A nanobody against an XRE-family regulator from Alkaliphilus

The target was a DNA-binding transcriptional regulator from Alkaliphilus with an XRE-family helix-turn-helix domain. Its site was a helical surface with adjoining loops, where hydrophobic side chains lay among charged ones. Every structure and effect described here was predicted, and none was measured.

Target sequence: MNFSARLKILRERKGLRQEDLALILNISRQAISNYEQGTRFPKDENLLITIADFFEVSTDYLLGRDYFPTELKKLVKDNDVTYEARKKSLIKQLTNRAEKLPEELIQRLISLLEALPSD

Starting nanobody, numbered sequentially rather than by an antibody scheme: QVKLEESGGGLVQAGGSLRLSCAASGSIFSIGSIGWFRQAPGKEREFVADIRTSNGRTYYADSVKGRFTIYRDNYKNTVYLQMNSLKPEDTAVYYCNAWDRVDYYNYWGQGTQVTVSS

Predicted complex (target, then binder):
């Protein structure tokens, strides 16, 4: 998923029209449309930072960079061999990382999982 | 998981003031901003104002700048919208929203009616 797709998803999820976001960012609505269609990309580093700050996302996320650990990427690629083994490996890796977190952060992670869409 | 309770709407004459409140509860640790949208009859829902929970930075629609002030309670995830110099054009259902910065998901309140008579 690239910048244009992520910008559109973030805008729509926050409930913003293109003109709302344009006003917030102090740019034209046509610029937002061009960014979301993928016909242009922000030339100004500061604009990219402002977008990321507004949505409270990392610039890596906004630019579509992959944050999955290498081991998780391998498991996704091997998914047709054994779905259950792959799922168990992912759950174990998640559990190992969570064990190192403070209890408060673990509770936040549980809350995030409970908030996921049911479909 | 996040519950938003709006209050403070009502009927007011042009030039008057109202203060809307939005209390957020539930799984609120991932909420990065709380704000307001509004929807007038026959129009799209539009952005009004937003405040960052981490640093208090605010954003306003041009149509409300200088008249509306968004701010938060020091002790709770309660956000207020002070609406001054109200105009008939401000008549709308006002919706509170909470932006989850981890899930990139927006929670919405039920809305509160604001009616500004001329």
């Amino acid at each position: 998923m690239n910048f244009s797709a992520r910008l559109k998803i973030l805008r729509e999820r926050k409930g913003l029209r293109q003109e709302d976001l344009a006003l917030i960012l102090n740019i034209s609505r046509q610029a937002i449309s061009n960014y979301e269609q993928g016909t242009r990309f922000p030339k100004d580093e500061n604009l990219l930072i402002t977008i990321a700050d507004f949505f409270e996302v990392s610039t890596d996320y906004l630019l579509g960079r992959d944050y999955f650990p290498t081991e998780l990427k391998k498991l996704v690629k091997d998914n047709d061999v054994t779905y259950e083994a792959r799922k168990k490996s992912l759950i174990k890796q998640l559990t190992n990382r969570a064990e190192k977190l403070p209890e408060e952060l673990i509770q936040r992670l549980i809350s995030l999982l409970e908030a996921l869409p049911s479909d | 998981q996040v519950k938003l309770e709006e209050s403070g709407g009502g009927l007011v004459q042009a030039g008057g003031s109202l203060r809307l409140s939005c209390a957020a509860s539930g799984s609120i640790f991932s909420i990065g901003s709380i704000g307001w949208f509004r929807q007038a009859p026959g129009k799209e829902r539009e952005f009004v104002a937003d405040i960052r929970t981490s640093n208090g930075r605010t954003y306003y629609a041009d149509s409300v700048k200088g008249r509306f002030t968004i701010y938060r309670d020091n002790y709770k995830n309660t956000v207020y919208l002070q609406m001054n110099s109200l105009k008939p054009e401000d008549t709308a259902v006002y919706y509170c929203n909470a932006w989850d910065r981890v899930d990139y998901y927006n929670y919405w309140g039920q809305g509160t009616q604001v009616t500004v008579s001329s």

The nanobody's framework lay across target G15, L16 and R17, CDR2 reached target I24, F54 and E56, and CDR3 covered target L10, R13 and K14. Each mutant was built from and compared with the best design so far, called the reference. Mutations always refer to the binder.

The first mutant was W99F+Y104E, in CDR3. W99 had rested against target L10, R13 and K14 and hydrogen-bonded to the F55 backbone; Y104 had touched target L10, V57 and Y61, with a backbone hydrogen bond to R13. The variant showed a large loss of predicted affinity. It could not be placed reliably, perhaps because it lacked the indole NH and brought a charge to a hydrophobic patch.

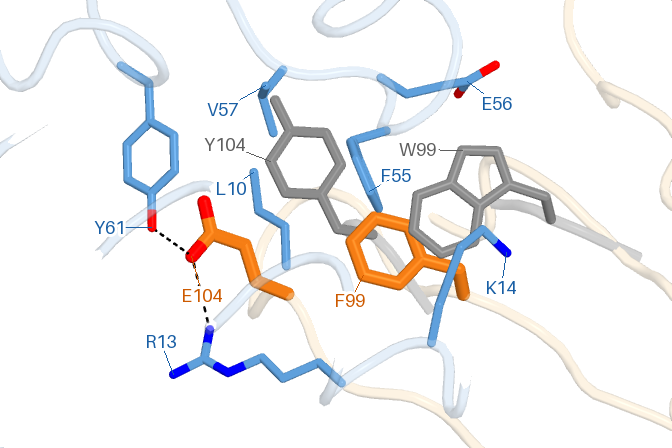
W99F+Y104E near target L10, R13, F55 and Y61, with old side chains gray, new ones orange and target residues blue. Throughout, dashed lines are the polar contacts of just the one model drawn; the discussion ignores those that don't recur across predictions.

S33I+Y59N altered a CDR1 serine that hydrogen-bonded to target K14 and a CDR2 tyrosine lying against target I24 and F54. With these in place, the binder was expected to bind much worse. No dependable complex emerged. Losing either the hydroxyl or the aromatic cover could have been responsible.

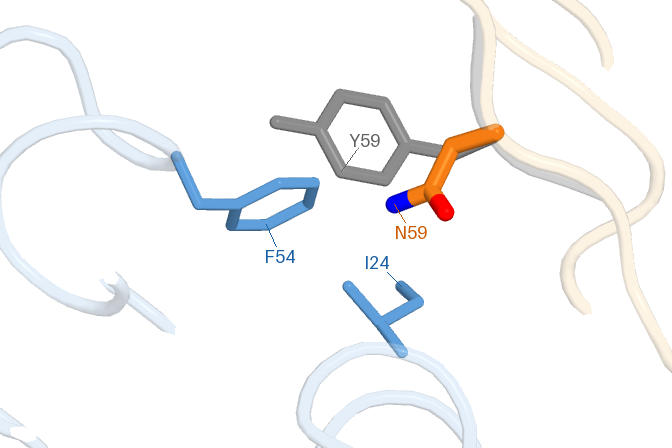
Y59N beside target I24 and F54.

G32S+W99Q changed a CDR1 glycine that grazed target E56, along with the tryptophan over target L10, R13 and K14. For predicted binding, the pair was strongly detrimental. The binding mode was unresolved. Glutamine can donate a hydrogen bond but lacks a broad ring, which may have mattered.

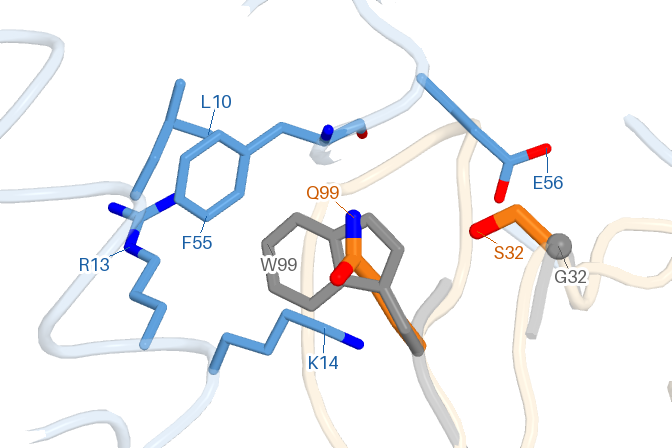
G32S+W99Q near target L10, R13, K14, F55 and E56.

G32N changed only the glycine at the edge of target E56. It greatly weakened modelled binding, leaving no trustworthy placement. So faint an original contact did not explain this; the loop may have needed glycine's small size or backbone freedom.

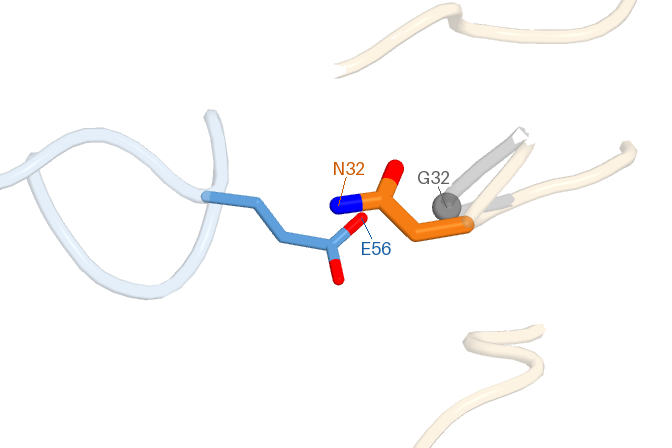
G32N beside target E56.

G32P+Y59R replaced that glycine and the tyrosine against target I24 and F54. Predicted affinity fell steeply, and the pose was uncertain. Proline could have distorted CDR1, while arginine may have suited the hydrophobic patch poorly.

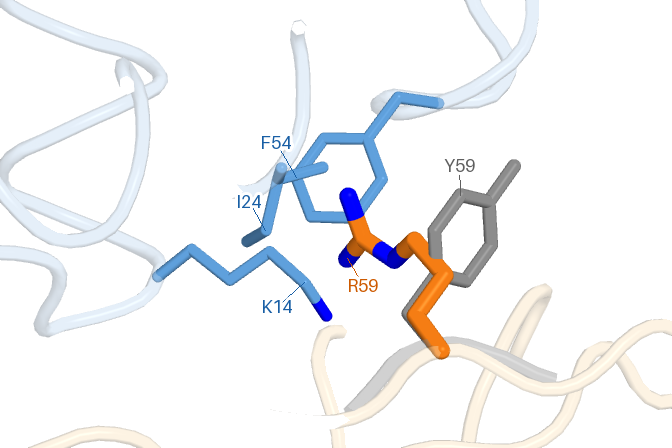
Y59R near target K14, I24 and F54.

F29S+W99F combined a CDR1 position without steady target contact and the tryptophan bonded to the target F55 backbone. The resulting binder was predicted to bind far worse and found no convincing position. Phenylalanine cannot make that bond, though losing F29 might also have unsettled CDR1.

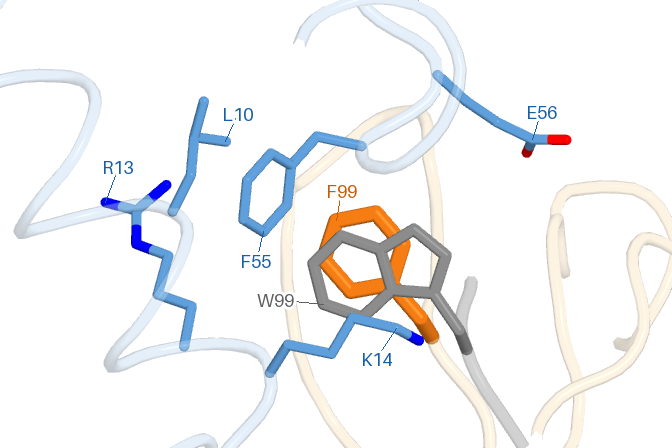
W99F near target L10, R13, K14 and F55.

T53R changed a CDR2 threonine that made no lasting contact with the target. For computed binding it was beneficial, and it became the reference. The arginine made no lasting contact either, but the pose shifted and binder R52 gained a salt bridge to target E56, suggesting an indirect effect.

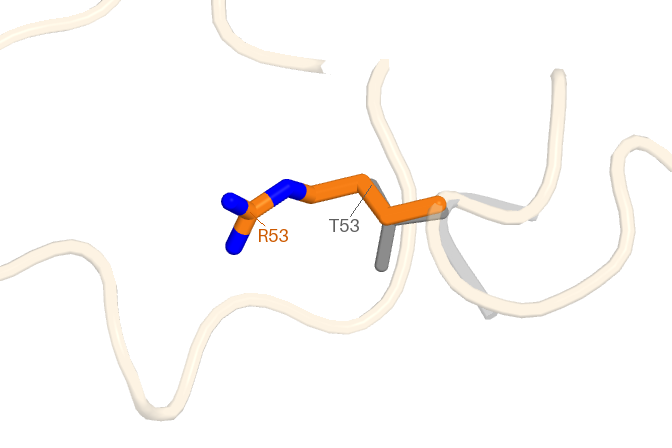
T53R, with no target residue close enough to be drawn.

W99F+N106G paired the tryptophan change with removal of a CDR3 asparagine that touched target K14 and hydrogen-bonded to its backbone. It sharply weakened predicted binding. In a shifted pose, G106 bonded backbone to backbone with target R13, but F99 kept only target R13 and K14. Losing the tryptophan's hold on L10 and F55 was a plausible cause.

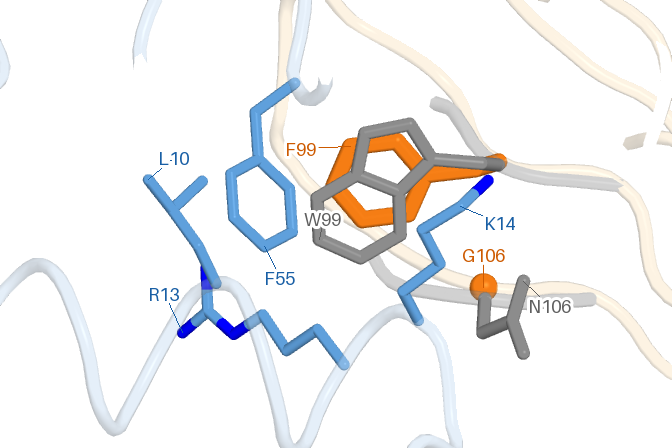
W99F+N106G near target L10, R13, K14 and F55.

D103T+N106G removed the same asparagine from target K14 and changed a CDR3 aspartate that brushed target R13. Predicted affinity rose, and both mutations entered the reference. T103 only skimmed target R13, T82 and R86, while G106 again bonded to the R13 backbone. As the pose moved, binder E44 formed a salt bridge with target R17, W99 settled against F55, and Y105 met R13. Glycine may have allowed a closer fit, although neither mutation was tested alone.

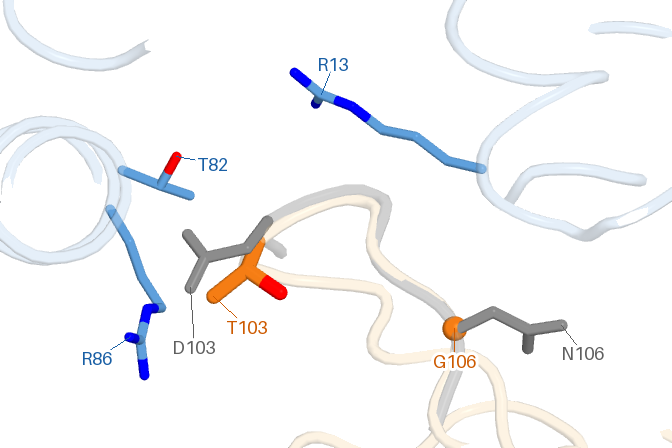
D103T+N106G near target R13, T82 and R86.

T103A+G106R altered the lightly touching threonine and the glycine bonded to target R13. With both in place, the binder was expected to bind much worse. It had no reliable pose, possibly because a bulky cation was unwelcome beside target R13 and K14.

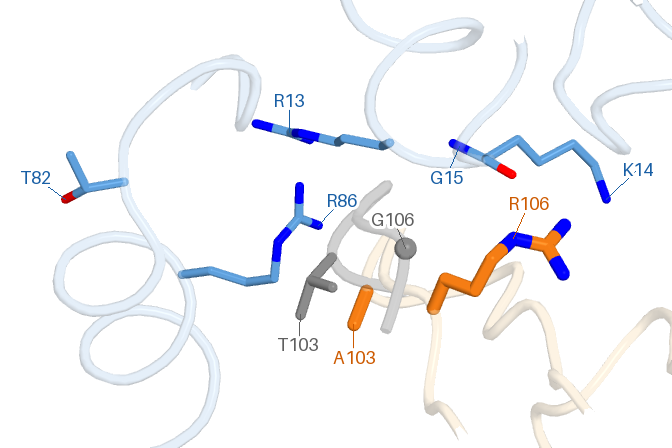
T103A+G106R near target R13, K14, G15, T82 and R86.

R101N+Y104I changed a CDR3 arginine lying against target E56 and the tyrosine over target L10, V57 and Y61. For modelled binding the pair was beneficial, and it was carried forward. N101 stayed against E56 and hydrogen-bonded to its backbone. I104 gave up V57 but kept L10, Y61 and the backbone bond to R13. The pose shifted, binder S33 gained a hydrogen bond to E56, and binder Y105 left R13. The added polar contacts may have helped, with isoleucine supplying enough hydrophobic cover.

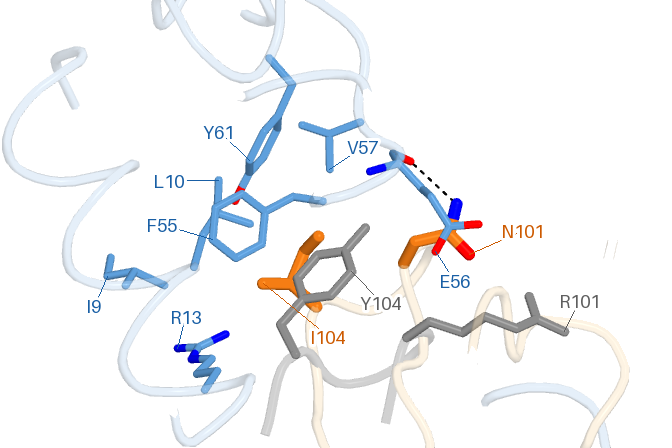
R101N+Y104I near target L10, R13, E56, V57 and Y61.

R52T+W99F replaced the CDR2 arginine that bridged to target E56 and bonded to the D53 backbone, plus the tryptophan over target L10, R13, K14 and F55. It weakened predicted binding. In an altered pose, T52 hydrogen-bonded to E56, and F99 kept the tryptophan's neighbours but not its bond to F55. New contacts, such as binder S54 with target E56, apparently did not repay the lost salt bridge and hydrogen bonds.

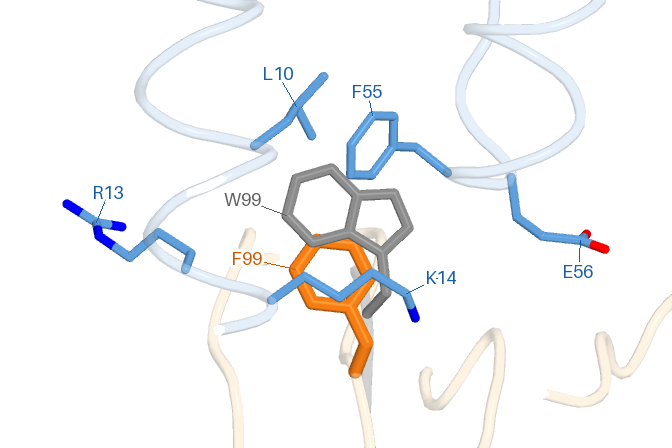
W99F near target L10, R13, K14, F55 and E56.

R52Y changed only the arginine that held target D53 and E56. The variant suffered a large loss of predicted affinity and could not be positioned with confidence. A rigid, neutral ring was presumably a poor substitute for a flexible cation at this acidic edge.

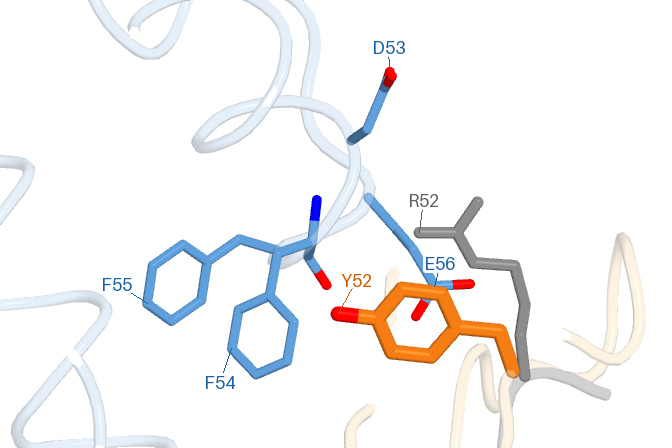
R52Y near target D53, F54, F55 and E56.

G106Y replaced the glycine whose backbone bonded to target R13. With tyrosine there, the binder was predicted to bind far worse, and no clear complex formed. As with arginine, a large side chain probably obstructed the close approach of the backbones.

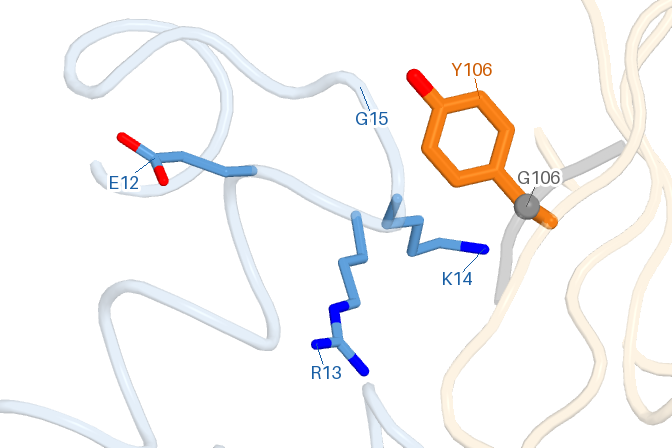
G106Y near target E12, R13, K14 and G15.

G32S+D50H changed the glycine near target E56 and a CDR2 aspartate that formed a salt bridge with target K14. For computed binding, the pair was detrimental. S32 hydrogen-bonded to E56, and H50 hydrogen-bonded to K14 and touched target F54. However, the K14 salt bridge was gone, and the shifted pose also broke the one between binder E44 and target R17, which may have outweighed the gains.

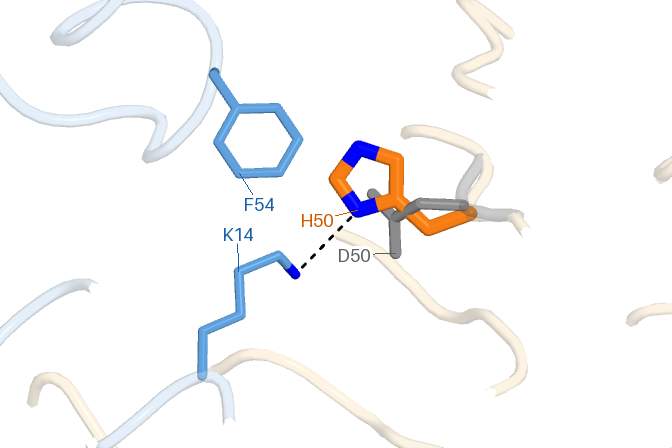
D50H beside target K14 and F54.

T103Q altered the threonine in marginal contact with target R13. It left predicted binding essentially unchanged, and the reference stayed. Glutamine touched R13 just as faintly, as suited a peripheral position.

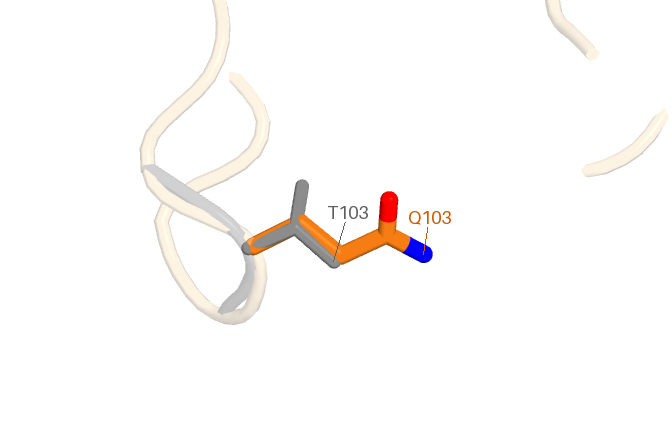
T103Q, with no target residue close enough to be drawn.

Y59W enlarged the ring lying against target I24 and F54. Predicted affinity was about level, so tyrosine was retained. In a shifted pose, W59 kept F54 but lost I24, and binder S33 lost its bond to target E56. Aromatic contact with F54 may have been sufficient.

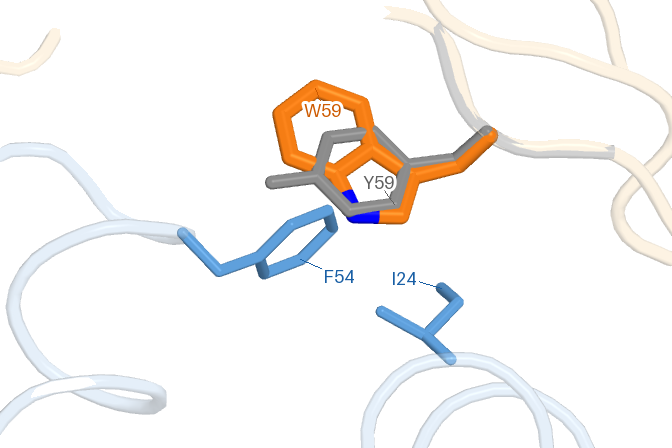
Y59W beside target I24 and F54.

G32D put an acid in place of the glycine bordering target E56. The binder was then expected to bind much worse. D32 pressed against the like-charged E56 and the pose moved; binder S54 gained a bond to E56, but S33 lost its own and G106 lost target R13. Repulsion probably added to this position's apparent intolerance of side chains.

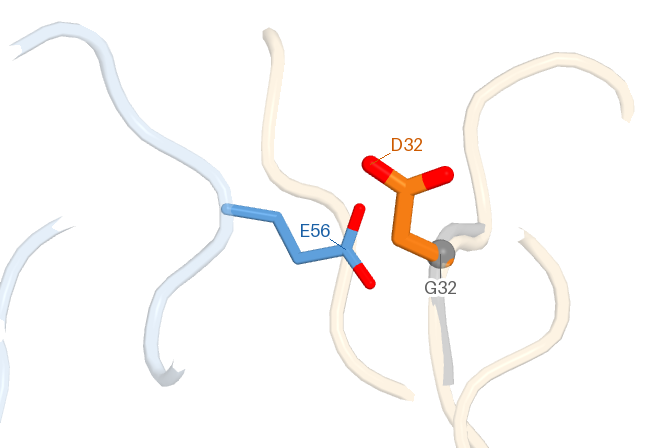
G32D beside target E56.

The best design overall carried T53R+R101N+D103T+Y104I+N106G. It was predicted to bind far better than the starting nanobody, with a confidently modelled interface.

Final sequence: QVKLEESGGGLVQAGGSLRLSCAASGSIFSIGSIGWFRQAPGKEREFVADIRRSNGRTYYADSVKGRFTIYRDNYKNTVYLQMNSLKPEDTAVYYCNAWDNVTIYGYWGQGTQVTVSS

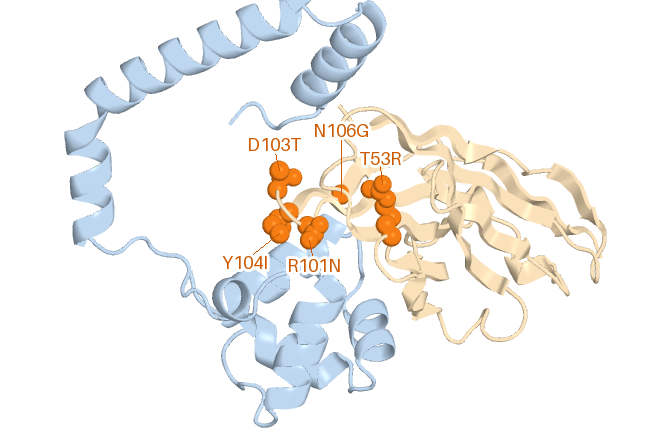
The final complex, with the target pale blue, the binder pale orange and side chains that differ from the start as orange spheres.

The predictions favored a binder with a hydrophobic centre and complementary charges around it. At the centre, W99 covered target L10, R13, K14 and F55 and bonded to the F55 backbone. Every mutant lacking it fared worse, although each carried a second mutation. Isoleucine at binder position 104 sufficed against target L10 and Y61, and tyrosine or tryptophan at 59 against target F54. Framework F37, F47 and W108, never varied, covered the surface around target G15 and L16.

Around this centre, the favored design answered target K14 with D50 and S33, target R17 with E44 and E46, and target E56 with R52, S33 and N101. Arginine at binder position 53 seemed to help indirectly, and position 103 accepted threonine or glutamine. The predictions favored keeping glycine at 32 and 106, and avoiding bulk beside the target R13 backbone, acid next to target E56, and neutral replacements for the salt-bridging residues at 50 and 52.